# Mutating a minibinder against a head decoration protein

An extended stretch of protein poses a double chemical problem: a binder must satisfy its polar backbone while accommodating side chains both oily and charged. Here the target was a head decoration protein from Rhizobiaceae, and the binder had 93 residues. All structures and binding effects came from computation rather than measurement.

Target: MVYTAPKLAGNFVLVEVHEILSRDEYTLKQDAAEYKVGTLVISEYATGAKTGKYVRATQTLVDAEAGADFAVVFDNVDASAADTKAAVFHQLGVVKGANLVLDASITVAETKALLAKQTIKVL

Starting binder: GEYQTLYLFPDSSGRITKALLDYDGDDFLLFELESSSSNKATRYYVDEDGDREYLLDNSTYEYDEDEDTFTIKFYSSYSSTPYNTITFKRTSN

Predicted complex (target, then binder):
């Protein structure tokens, strides 16, 4: 028998160690395009320091700041009107690479290397 | 895809004992379903070769006979709070 559901919040998570450790609330920078569940985000820098906001990761941004940190957006987020606080998965678990939403400049292989630094395995 | 597909498999007695959650036809989650009051579903990741199975954290399942829906809850390793709850509806064939 066959059943279906829409892809929903956290569909990229295979293992989560504990919600208090693995998840957090990050500020996603305003963007006309929706942040889809599974979107890889990177810490924004201004004047050599983290701003406290996160933006869609691109290879250019990854290359620009070796100290950047990453997270995966847990649910669809409409930040078109303003910077928006949202749940993210940022450490201690396992994620399904095929369920990540990546900018065209970043591969799953590159993402695997980046997330390994935060104790996230990509399968 | 915007959708994910769950396949349910009966044993020789007709009881549903396994489920597969399809990831675009390559990799999937395998659930071994227990017939107990806890409705435990042991969850495995199976890679595209089908040769490797990784034991993951457990899930629970529930079938709603009135709605013809199958619900799976996914748990963190060290918490009883589900991090994801997915309700699947039967597809017309």
């Amino acid at each position: 028998m066959v059943y279906t559901a829409p892809k929903l919040a956290g569909n990229f998570v295979l293992v989560e160690v504990h919600e208090i450790l693995s998840r957090d609330e990050y500020t996603l920078k305003q963007d006309a395009a929706e942040y889809k569940v599974g979107t890889l985000v990177i810490s924004e820098y201004a004047t050599g320091a983290k701003t406290g906001k996160y933006v869609r990761a691109t290879q250019t941004l990854v290359d620009a700041e070796a100290g950047a940190d990453f997270a995966v957006v847990f649910d669809n987020v409409d930040a078109s009107a303003a910077d928006t606080k949202a749940a993210v998965f940022h450490q201690l678990g396992v994620v399904k690479g095929a369920n990540l939403v990546l900018d065209a400049s970043i591969t799953v292989a590159e993402t695997k290397a980046l997330l390994a630094k935060q104790t996230i395995k990509v399968l | 895809g915007e959708y994910q597909t769950l396949y349910l498999f009966p044993d020789s007695s007709g009881r549903i004992t396994k489920a597969l959650l399809d990831y675009d036809g390559d990799d999937f989650l395998l659930f071994e379903l227990e017939s107990s009051s806890s409705n435990k579903a042991t969850r495995y990741y199976v890679d595209e070769d089908g040769d490797r199975e990784y034991l993951l954290d457990n899930s629970t399942y529930e079938y709603d006979e009135d709605e013809d829906t199958f619900t799976i809850k996914f748990y963190s390793s060290y918490s009883s709070t589900p991090y994801n709850t997915i309700t699947f509806k039967r597809t017309s064939n």

Each step mutated the running best. Residues belong to the binder unless assigned to the target.

## D to N at position 27, S to A at position 76

D27, in strand 3, formed a salt bridge with target K96; loop residue S76 grazed target E16, V17 and H18. The substitutions reduced predicted affinity. N27 merely rested against target K96, and A76 against target E16. Losing the charge pair was one plausible cause.

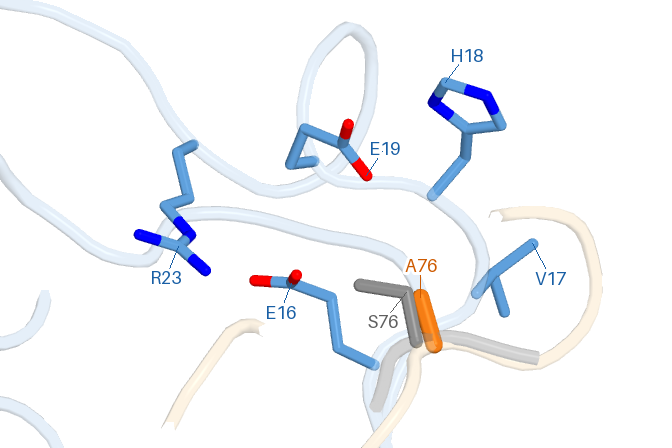
S to A at position 76 near target E16, V17 and H18, with the old side chain gray, the new orange and target residues blue. Dashes in these pictures mark polar contacts in a single prediction; the text counts only contacts that most of the models share.

## L to R at position 6, T to F at position 91

L6, in strand 1, and loop residue T91 made backbone hydrogen bonds with target Y3 and V2, respectively. The variant was dropped, with far worse predicted binding. No reliable complex emerged; either larger side chain might have disturbed the pairing.

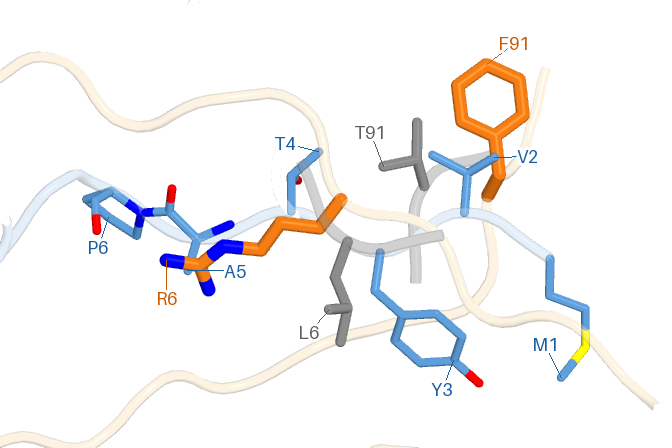
L to R at position 6 and T to F at position 91, overlaid on the earlier pose beside target M1–P6.

## L to P at position 8

L8, in strand 1, touched target M1 and Y3 and paired with the former's backbone. Predicted binding was flat against the running best, so L8 stayed. Proline, lacking an amide hydrogen, kept only the packing, suggesting that this backbone bond was dispensable.

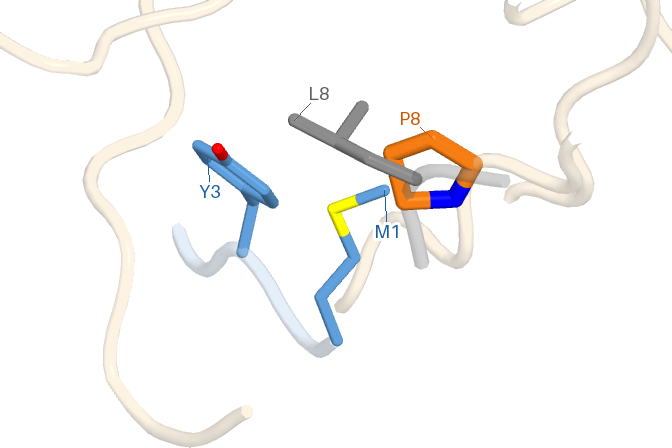
L to P at position 8 beside target M1 and Y3.

## E to L at position 2, K to P at position 89

Loop residue E2 and K89, in strand 8, paired with the backbones of target K7 and T4, respectively. Modelling classed the variant as affinity-lowering. Both bonds survived, but T5 and D68 lost packing contacts, perhaps reflecting a shifted fit.

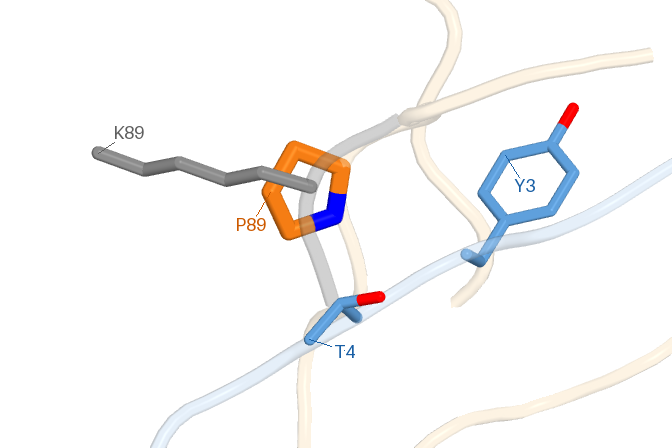
K to P at position 89 beside target Y3 and T4.

## L to V at position 29, Y to D at position 45

L29, in strand 3, grazed target L14. Y45, in strand 4, touched target L14 and L123 and hydrogen-bonded to target K96. The variant was expected to surpass the running best in binding, and replaced it. V29 remained peripheral, while D45 formed a salt bridge with target K96 and still touched target L123. Charge pairing probably helped, although neither mutation was tested alone.

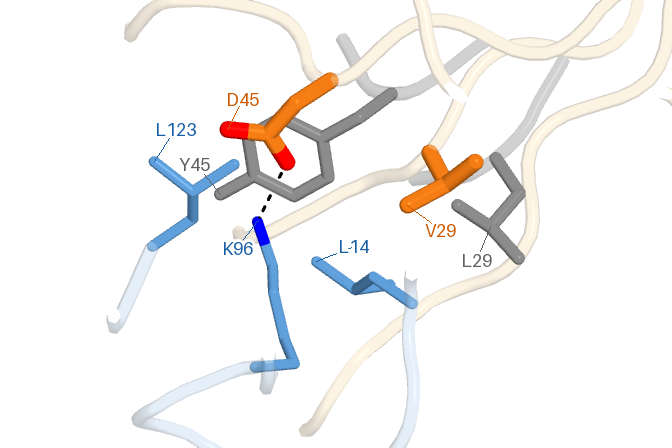
L to V at position 29 and Y to D at position 45 near target L14, K96 and L123.

## L to K at position 56, N to M at position 84

L56, in strand 5, lay against target L14 and V15; N84, in strand 8, hydrogen-bonded to the backbone of target A9. In prediction, the variant performed worse than the running best. K56 found no stable partner, M84 touched target N11, and D27 lost its salt bridge. Either mutation could have contributed.

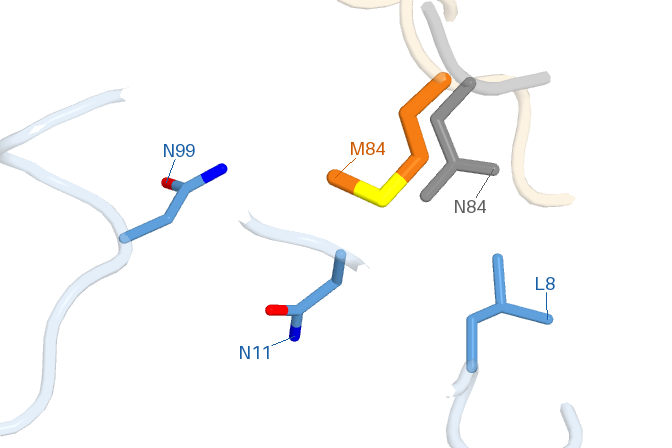
N to M at position 84 near target L8, N11 and N99, with the old binder overlaid on the new pose.

## L to K at position 56

This step isolated the replacement of the leucine contacting target L14 and V15. The substitution was neutral for predicted affinity and was not retained. K56 again lacked a partner, though a new salt bridge from E53 to target K121 may have compensated. The preceding loss thus seemed to involve M84 or the combination.

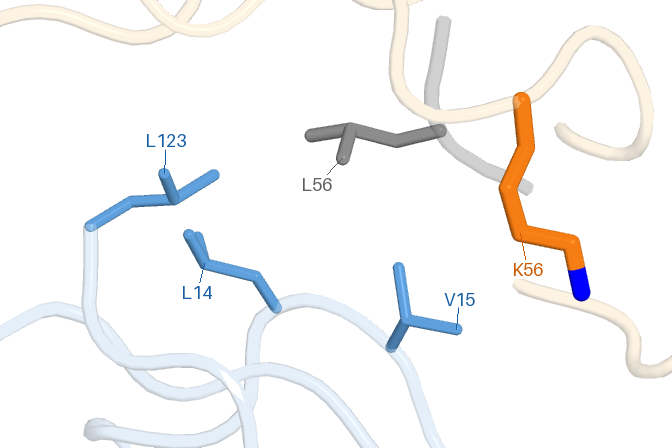
L to K at position 56 near target L14, V15 and L123.

## Q to L at position 4, L to W at position 6

In strand 1, Q4 and L6 paired with the backbones of target A5 and Y3. The variant was discarded for weaker predicted binding. Both bonds persisted, but S76 and S77 lost bonds to target E16, suggesting an indirect cost.

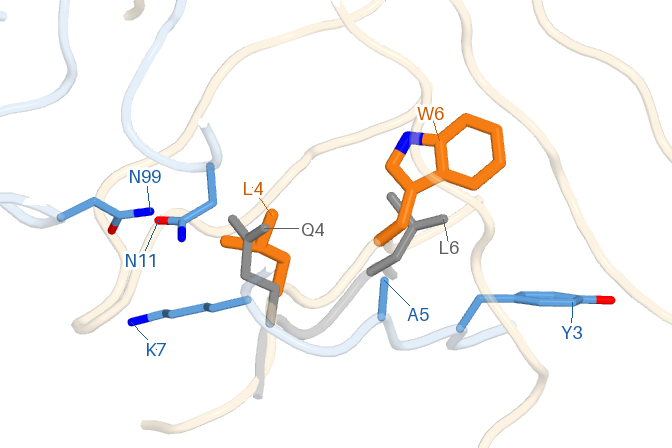
Q to L at position 4 and L to W at position 6 beside target Y3, A5 and K7.

## Q to N at position 4, F to V at position 88

Q4 also touched target K7, while F88, in strand 8, covered target Y3, T4 and A5. Predicted binding was sharply down against the running best. No credible arrangement emerged; valine may have been too small to replace the ring, although its effect was not isolated.

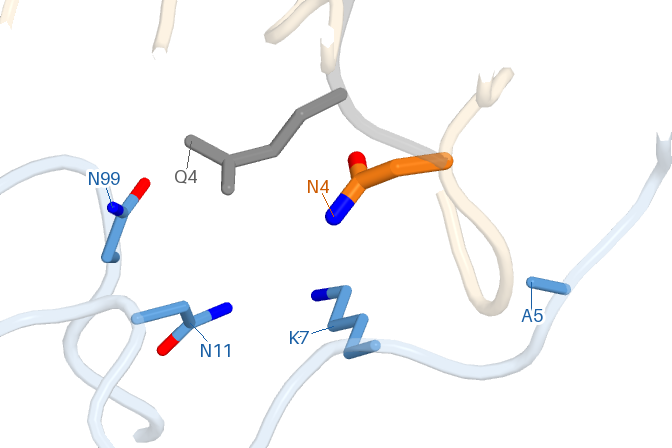
Q to N at position 4 near target A5 and K7.

## E to L at position 2, L to F at position 56

E2 paired with target K7, and L56 touched target L14 and V15. The variant was computed to be affinity-lowering. L2 kept the backbone bond, whereas F56 made no lasting contact. Because lysine had lost the same packing harmlessly, that loss alone did not explain the result.

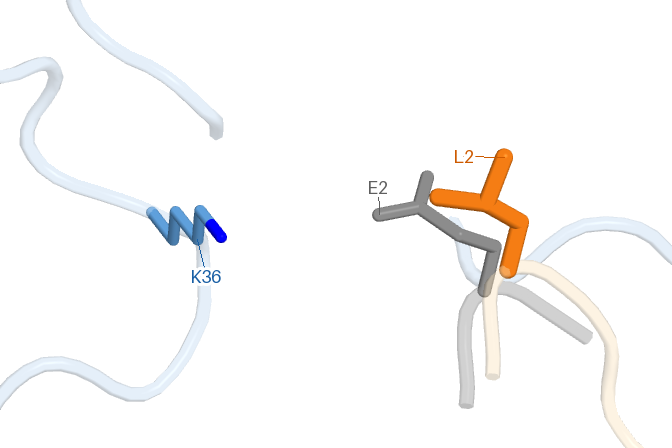
E to L at position 2, shown with target K36.

## S to G at position 76

In the running best, S76 touched and hydrogen-bonded to target E16. Given glycine, the variant was expected to fall short in binding. G76 only brushed target E16 and V17, and S77 lost a hydrogen bond. Removing the side chain probably loosened the loop.

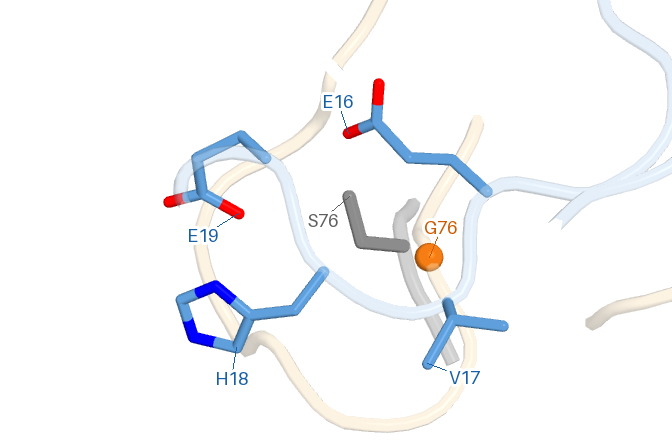
S to G at position 76 near target E16–E19.

## R to K at position 43

R43, in strand 4, hydrogen-bonded to the backbone of target L14. The variant performed worse than the running best in modelled binding. K43 kept that bond, but S77 and Y83 lost bonds to the target backbone. Arginine's broader, planar group may have supported the surrounding geometry.

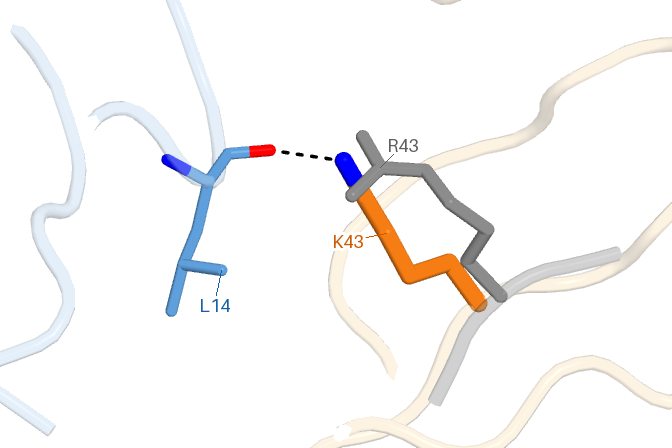
R to K at position 43 beside target L14.

## D to K at position 45

D45 paired with the positive charge of target K96 and touched target L123. The substitution greatly reduced predicted affinity. K45 preserved the packing but brought like charges together, making repulsion the likely cause.

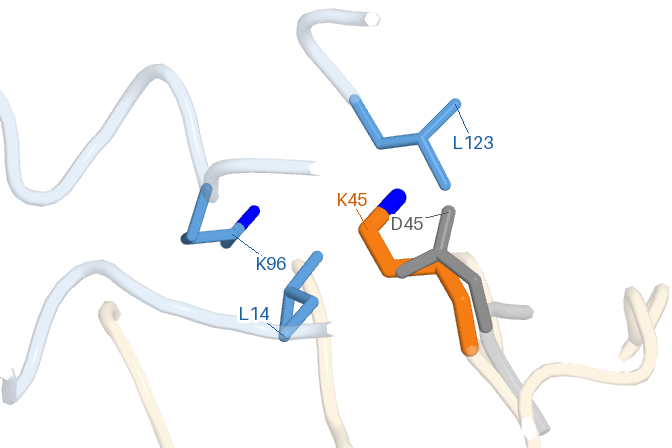
D to K at position 45 near target L14, K96 and L123.

## L to Y at position 8, D to Y at position 27

L8 contacted target M1 and Y3; D27 contacted target K96 and A98. The variant was dropped, being predicted to bind far worse. It could not be placed reliably, leaving crowding and a lost salt bridge as conjectures.

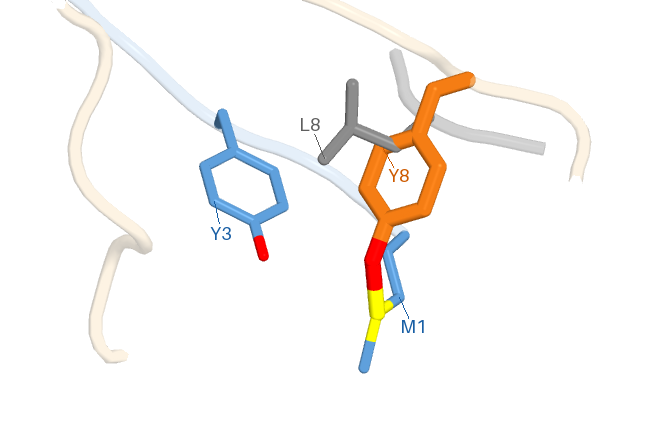
L to Y at position 8 beside target M1 and Y3.

## L to E at position 6, D to K at position 24

L6 paired with target Y3, and loop residue D24 formed a salt bridge with target K7. Computed binding fell far below the running best. No dependable complex resulted. A charge in strand 1 or repulsion from target K7 could have been responsible.

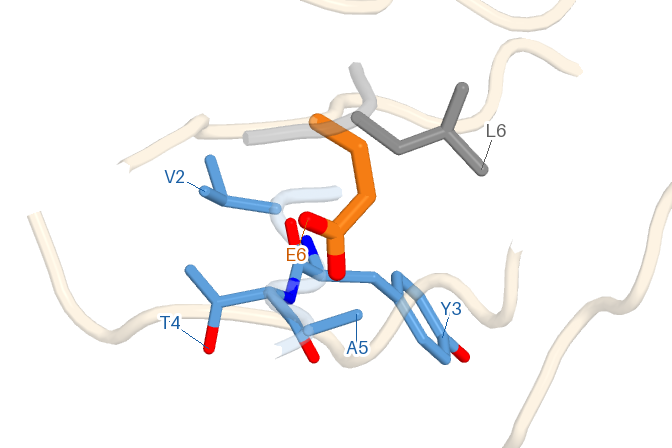
L to E at position 6, overlaid on the earlier pose beside target V2–A5.

## S to I at position 77, N to M at position 84

Loop residue S77 made backbone bonds with target E16 and V17, while N84 bonded to target A9. The variant was predicted to be affinity-enhancing and became the running best. I77 kept the backbone pairing and lay against target V15 and V17; M84 met target L8, G10 and N11. Added nonpolar contact probably helped, but neither mutation was isolated, and M84 had earlier accompanied a loss.

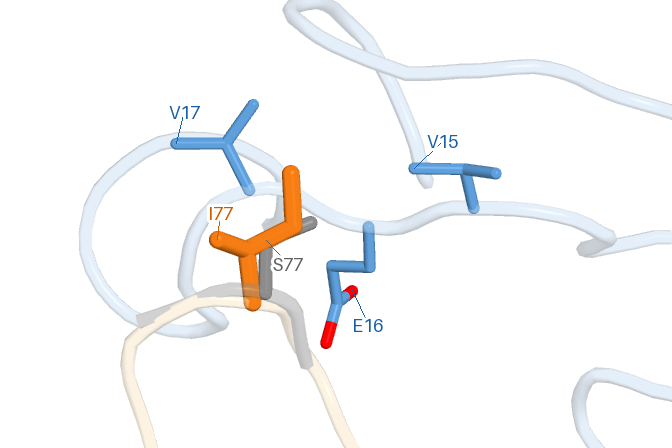
S to I at position 77 beside target V15, E16 and V17.

## I to Q at position 86

I86, in strand 8, touched target L8. With glutamine, the variant was expected to surpass the running best in binding, and was carried forward. Q86 retained that contact, reached target A5 and hydrogen-bonded to the backbone of target P6. Its methylenes apparently supplied packing while its amide satisfied a polar group.

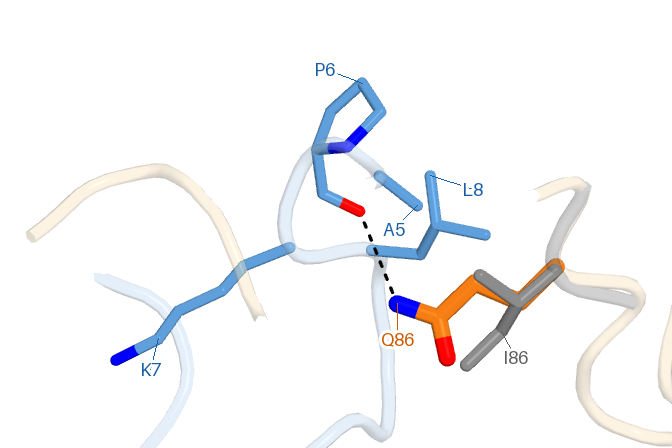
I to Q at position 86 beside target A5–L8.

## D to E at position 68, M to E at position 84

D68, in strand 7, hydrogen-bonded to target Y3; M84 touched target L8 and N11. In prediction, the variant performed far worse than the running best. E68 scarcely met target Y3, and E84 kept only target L8. Excess length at position 68 or charge beside a leucine may have been costly.

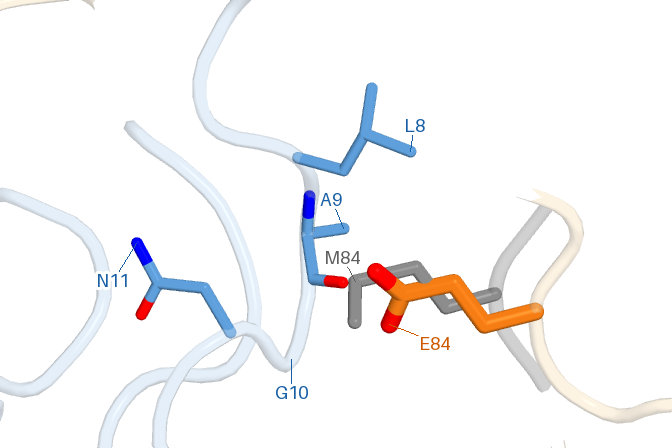
M to E at position 84 beside target L8–N11.

## The resulting design and the target's preferences

The overall best carried L to V at position 29, Y to D at position 45, S to I at position 77, N to M at position 84 and I to Q at position 86. Its predicted binding was far better than the starting binder's, and its interface was modelled with confidence.

Final binder: GEYQTLYLFPDSSGRITKALLDYDGDDFVLFELESSSSNKATRYDVDEDGDREYLLDNSTYEYDEDEDTFTIKFYSIYSSTPYMTQTFKRTSN

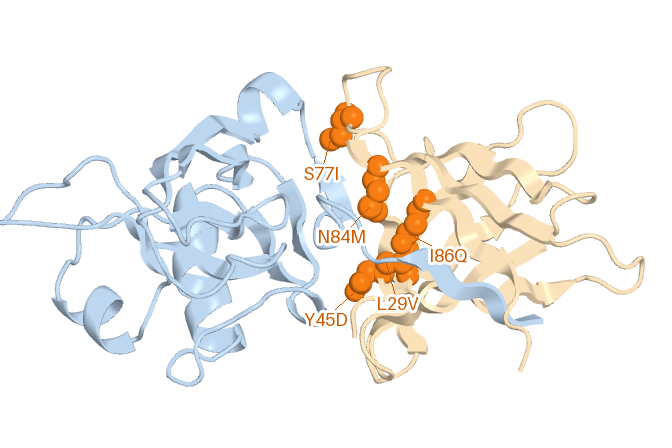
The final complex, with the target pale blue, the binder pale orange and the mutated side chains as orange spheres.

The predictions favored backbone pairing with the target's N-terminal segment through strands 1 and 8, supported by L6, aromatic F88 and the short acid D68, although these were varied only alongside other mutations. At position 86, they preferred an amide able to both pack and hydrogen-bond.

Around target L14–V17, they favored arginine over lysine at position 43, serine over glycine at 76, and nonpolar I77, introduced together with M84. Acids at positions 27 and 45 complemented target K96, as D24 did target K7. Proline at position 8 and lysine at 56 were tolerated without gain.

The clearest feature to avoid was positive charge at position 45. Paired mutations that put charge at position 6, shrank F88, lengthened D68 or replaced the acids at 24 and 27 were also predicted to weaken binding.